Researcher: How can a binder grip a surface where greasy side chains sit among charged ones, without burying a charge unpaired? The target is a carrier domain-containing protein from Pseudomonadota.

Target sequence: MTNDEIRSLLLQLIGDIAPEADPSSVADDADIREAFDLDSMDFANLVVAIHKRTGANIPEVDYRKLFTLGGAIAYVGKALGPSDSGG

Starting minibinder: SPEEEYEEVKARVRKEVYAITSEVKRKERRGELTAEVLDDFIKRVKEIIKALEDLVEEYSDAEDLVEVLLFYISFLEVLLKKLERLRAAQ

Structure prediction before any mutation:
Amino acid sequence: MTNDEIRSLLLQLIGDIAPEADPSSVADDADIREAFDLDSMDFANLVVAIHKRTGANIPEVDYRKLFTLGGAIAYVGKALGPSDSGG
Amino acid sequence: SPEEEYEEVKARVRKEVYAITSEVKRKERRGELTAEVLDDFIKRVKEIIKALEDLVEEYSDAEDLVEVLLFYISFLEVLLKKLERLRAAQ
């Protein structure tokens, strides 16, 4: 997946969890917890949804790396690796 | 083993944080966040934050565990800020 595809997926999954939020104007350096009013259970549900959709494993020790949208995109992209480009 | 102990600590912290968060959300959805209920939640969240800060100090050499504890503290601080804002609006 490209970074743009990962971004779109993350915003879709966050929108499913926090339907009152507007994802269309969120900067990559914004704290997604504040931007989308996510609690810790919502955040854990986001991690589960990412795993179900992409296969990416995100251990608890790394959760703080996902607090920004850009950080989450980078983490997921690295976790998936270049699987669509051949390895 | 230390690894088993760290996993037990993380599981207990996660369960406790999820429990208080779920209680607050249930009351909020039902319109039951009265001043008395908010005062109780604020006191309880502050007590949990202090307990987790004590664990960070106790386990300061366990870097991975400290990262997980800081994750939960950070979310509890966000929850506390919300509760205090709601209480002030009463």

Modeller: Binder helix 1 faces the target's D39, S40, M41 and D42, while helix 3 covers its aromatic F43, Y63 and F67, flanked by R33 and R64. Every structure and outcome here is a prediction, with no affinity measurement behind it. Each variant swaps binder residues in the incumbent, the best design so far.

Researcher: What does F75R do? On helix 3, F75 rests against target R33, D39, S40, F43 and F67.

Modeller: Predicted binding is greatly reduced, and no reliable pose emerges. A positive charge probably sits badly beside the target's R33 and aromatic rings.

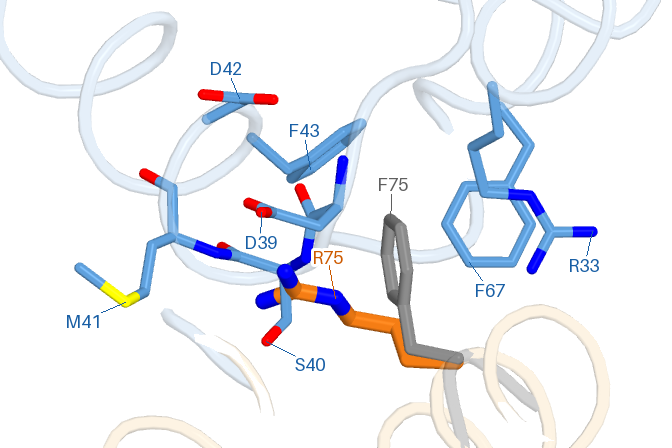
F75R overlaid on the earlier pose near target R33, F43 and F67, with the old side chain gray, the new orange and target residues blue. In every panel, a dashed line is a polar contact in that particular model; the description keeps to bonds found in a majority of the models.

Researcher: And R14E/F71V/F75L? Besides changing F75, it alters helix 1's R14, which pairs with target E60, and helix 3's F71, which touches target F43, Y63, R64 and F67.

Modeller: It sharply reduces predicted binding and leaves the placement uncertain. Charge reversal and the loss of two rings could each contribute.

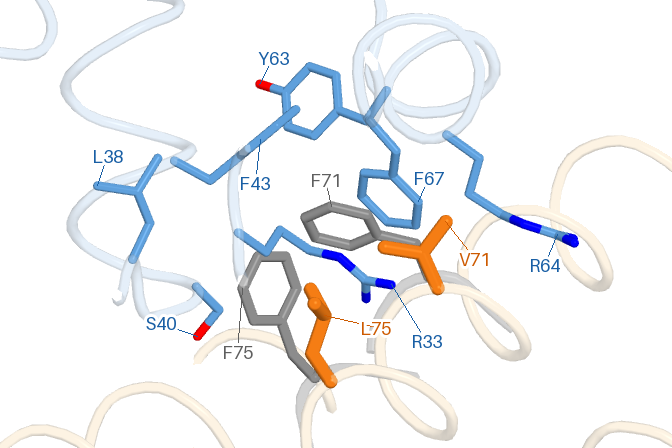
F75L and F71V on the earlier pose, near target F43, Y63 and F67.

Researcher: What about E67W? Binder E67, on helix 3, touches target V61 and forms a salt bridge with R64.

Modeller: Predicted binding is much reduced. Tryptophan lies against target R64, which apparently cannot compensate for the lost charge pair.

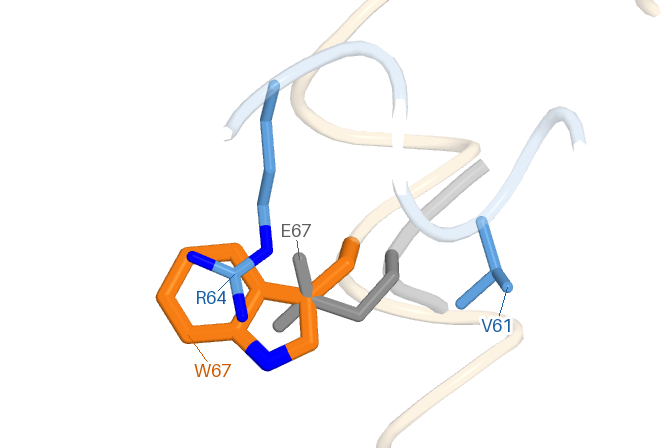
E67W beside target V61 and R64.

Researcher: On helix 1, T21 meets target D39 and M41. How does T21L fare?

Modeller: Predicted binding is reduced. Leucine keeps both neighbours, but binder S74 loses its hydrogen bond to target R33, perhaps through a shift in seating.

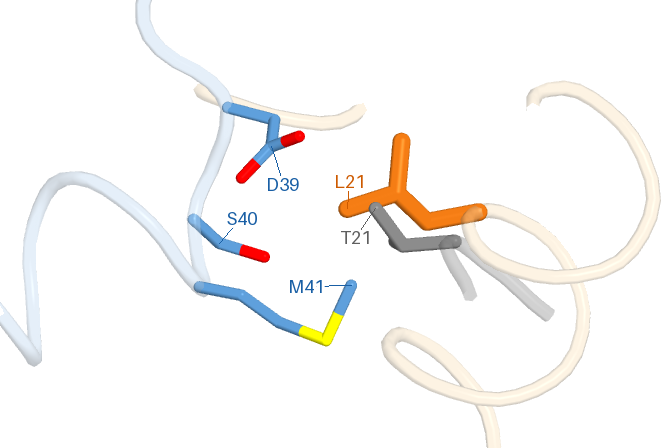
T21L beside target D39, S40 and M41.

Researcher: And T21M, replacing the same threonine?

Modeller: Predicted binding is greatly improved, making this the incumbent. Methionine touches target D39 and S40 rather than D39 and M41. Its flexible, unbranched chain may fit where branched ones are awkward.

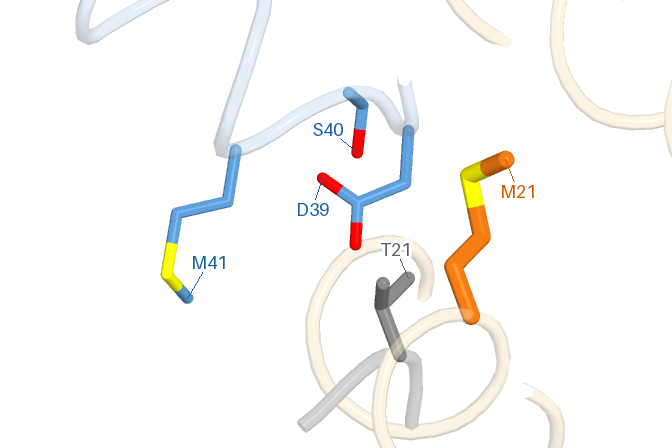
T21M beside target D39, S40 and M41.

Researcher: What follows from Y18M/S74D/F75N? Helix 1's Y18 touches target S40 and M41. S74, next to F75 at the aromatic patch, hydrogen-bonds to target R33 and touches F67.

Modeller: Predicted binding is heavily reduced. Without a dependable pose, lost aromatic packing is only a possible cause.

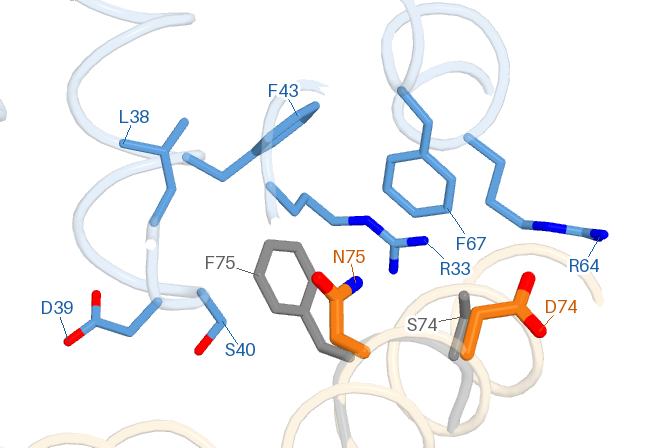
F75N and S74D on the earlier pose, near target R33, S40 and F67.

Researcher: Consider K25R/F75N. Helix 1's K25 pairs with target D39 and D42, and F75 still covers the patch.

Modeller: The pair strongly reduces predicted binding. R25 keeps both salt bridges and adds target M41. N75 hydrogen-bonds to target R33 and S40 but leaves F43 and F67, while binder S74 loses its backbone bond to R33. Those losses may outweigh the gains.

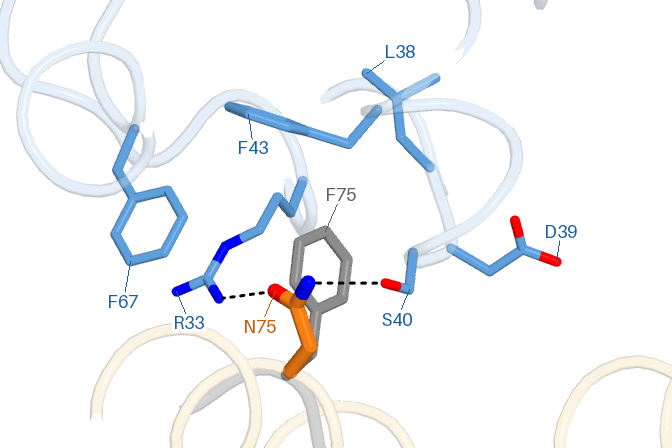
F75N near target R33, S40, F43 and F67.

Researcher: And S74D/F75N/V78L? Beyond S74 and F75, both touching target R33 and F67, helix 3's V78 meets target E34.

Modeller: Again predicted binding is greatly reduced. D74 pairs with target R64, N75 touches only S40, and L78 meets R33 and E34. Losing the serine's hydrogen bonds along with the ring plausibly hurts.

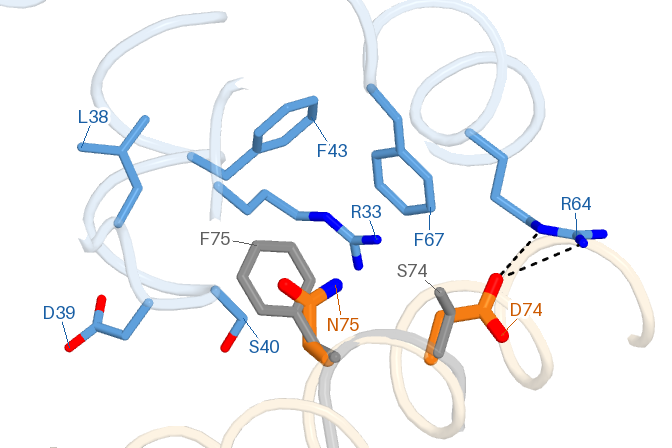
F75N and S74D near target R33, S40 and R64.

Researcher: What does V78Y alone do at that contact with target E34?

Modeller: It leaves predicted binding much reduced. Tyrosine keeps the contact and adds a hydrogen bond to target D37, so the contacts don't explain the result.

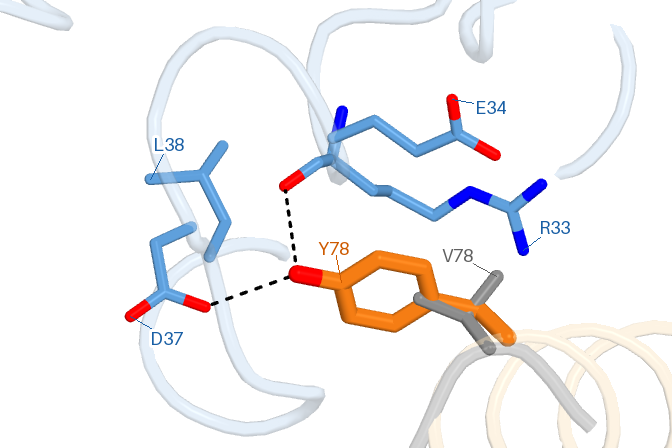
V78Y near target E34 and D37.

Researcher: How about K25E/L70S/F71D? K25 pairs with target D39 and D42, helix 3's L70 leans on target R64, and F71 covers the aromatic patch.

Modeller: Predicted binding is severely reduced, with no trustworthy pose. Acid facing acids and a charge against rings are both likely liabilities.

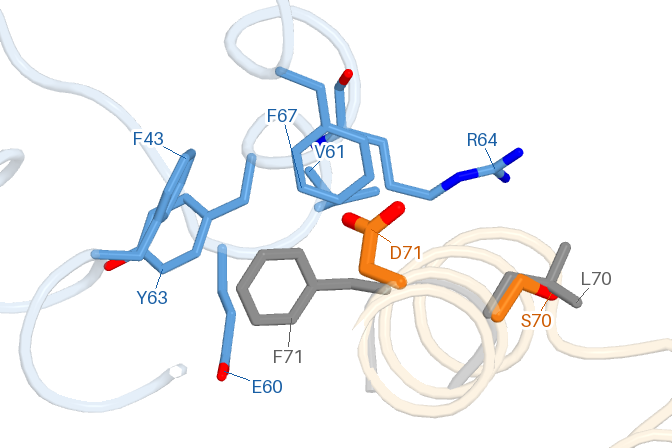
F71D and L70S on the earlier pose, near target F43, Y63, R64 and F67.

Researcher: And Y18I/F71S/K81Y? Y18 touches target S40 and M41, F71 the patch, and helix 3's K81 pairs with target E34.

Modeller: Together they greatly reduce predicted binding. I18 retains only target M41, S71 only R64, and Y81 finds no lasting partner. Uncovering the patch may matter, though no swap is isolated.

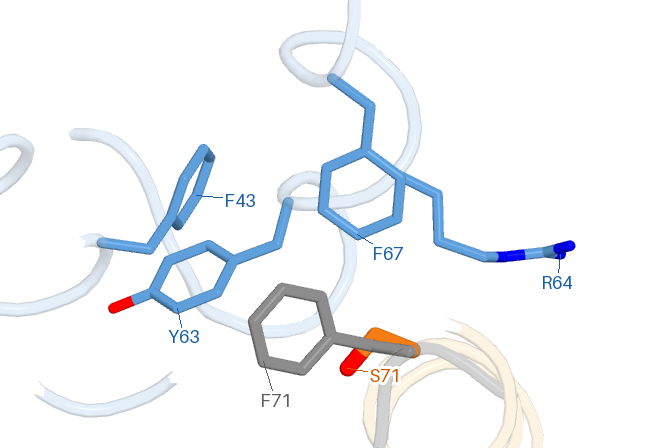
F71S near target F43, Y63, R64 and F67.

Researcher: What of M21E/V68F/F75N? M21 touches target D39 and S40, helix 3's V68 touches target E60 and V61, and F75 covers the patch.

Modeller: Predicted binding is improved, and all three enter the incumbent. E21 hydrogen-bonds to the backbone and side chain of target S40, despite lying near acidic D39. N75 bonds to target R33 and S40, F68 touches only E60, and binder Y72 gains contact with S40. A polar network around that serine may offset the lost ring.

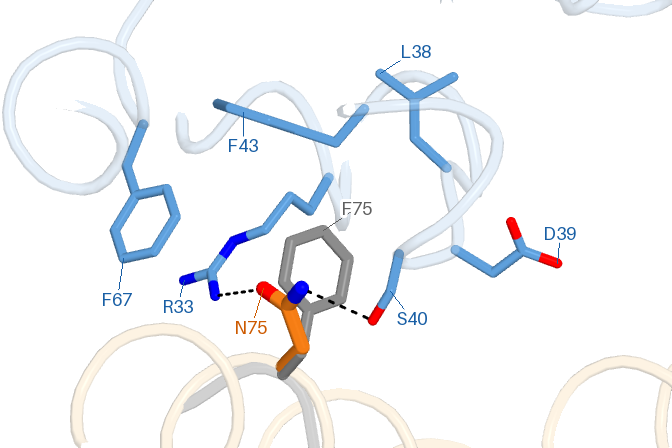
F75N near target R33, D39 and S40.

Researcher: Then E21Y/S74W/N75D? The old side chains hydrogen-bond to target S40, R33 or both.

Modeller: Predicted binding is sharply reduced, and the pose is unresolved. Added bulk and altered hydrogen bonding probably disrupt the network.

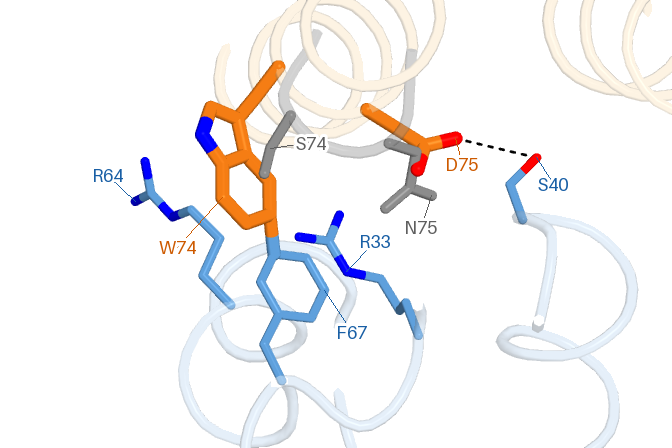
S74W and N75D near target R33, S40, R64 and F67.

Researcher: And K25R/F68V? K25 pairs with target D39 and D42, while F68 touches target E60.

Modeller: This improves predicted binding and becomes the incumbent. R25 keeps both bridges and adds a salt bridge and a backbone hydrogen bond to target D37. V68 regains target V61, and binder Y72 settles against E60. Arginine's broad charged group may suit the acid cluster, but either swap could be responsible.

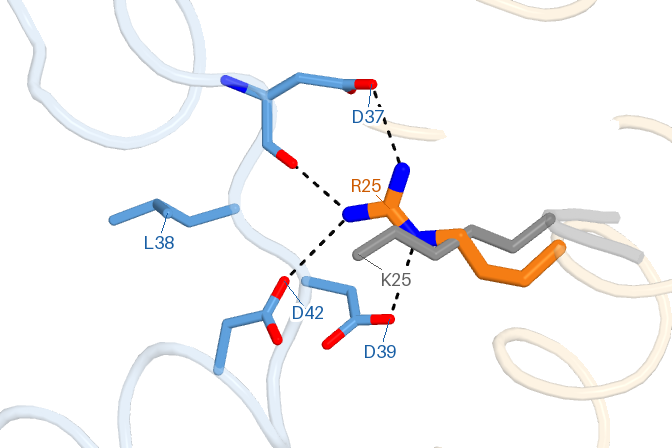
K25R near target D37, D39 and D42.

Researcher: What happens with Y18I/F71Y? Y18 still meets target S40 and M41, and F71 the patch.

Modeller: Predicted binding is essentially unchanged, so the incumbent stays. Y71 keeps the phenylalanine's partners, I18 only grazes target S40 and M41, and binder Y72 loses contact with S40. Retaining a ring at 71 may be what matters.

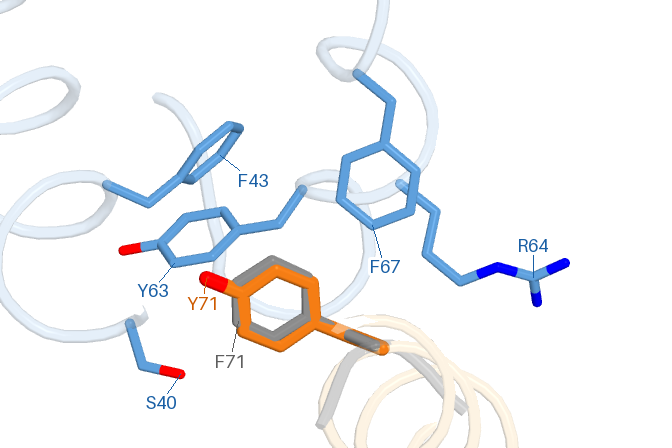
F71Y near target F43, Y63, R64 and F67.

Researcher: And Y72H/S74L/N75H? On helix 3, Y72 touches target S40 and hydrogen-bonds to E60, while S74 bonds to target R33, and N75 to R33 and S40.

Modeller: Predicted binding is greatly reduced. H72 merely brushes target S40, L74 meets R64 and F67 with a backbone bond to R33, and H75 covers the patch. The extra packing seemingly cannot replace the lost side-chain hydrogen bonds.

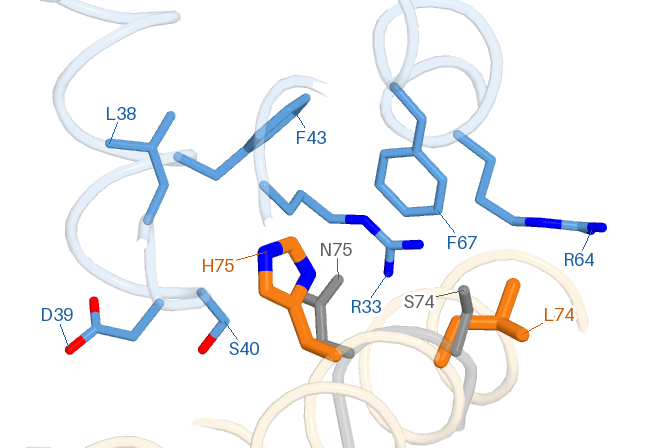
N75H and S74L near target R33, F43, R64 and F67.

Researcher: Which design ranks highest overall?

Modeller: The one differing from the start by T21E/K25R/F75N, with predicted binding greatly improved and a confidently modelled interface.

Its sequence: SPEEEYEEVKARVRKEVYAIESEVRRKERRGELTAEVLDDFIKRVKEIIKALEDLVEEYSDAEDLVEVLLFYISNLEVLLKKLERLRAAQ

Only glutamate in place of methionine at 21 separates it from the poorly ranked K25R/F75N variant. That suggests N75 needs E21 sharing target S40.

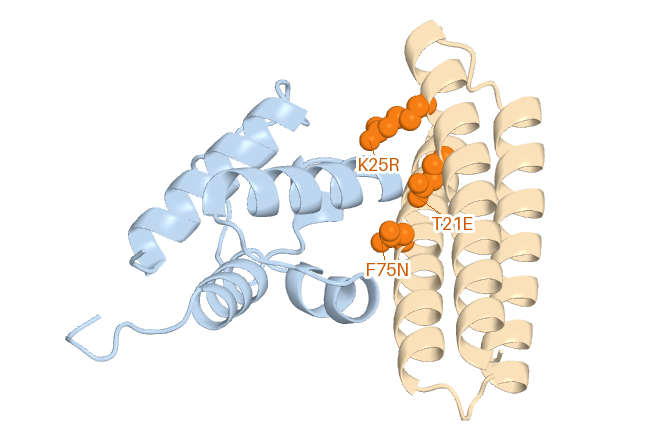
The whole final complex, target pale blue and binder pale orange, with side chains changed by T21E/K25R/F75N as orange spheres.

Researcher: So what does this target want from a binder?

Modeller: The predictions favor an aromatic ring at binder 71 over target F43, Y63 and F67, an acid at binder 67 for target R64, and a positive side chain at binder 25 for the acid cluster. Binder 21 and 75 are best chosen together: methionine with phenylalanine or, in the leading designs, glutamate with asparagine. Those designs also keep binder R14, Y72 and S74 for polar contacts with target E60 and R33, though none is varied alone.

The predictions disfavor leucine at binder 21, tryptophan at 67, arginine at 75 and tyrosine at 78. Grouped swaps also caution against reversing paired charges or shrinking the side chain at 71.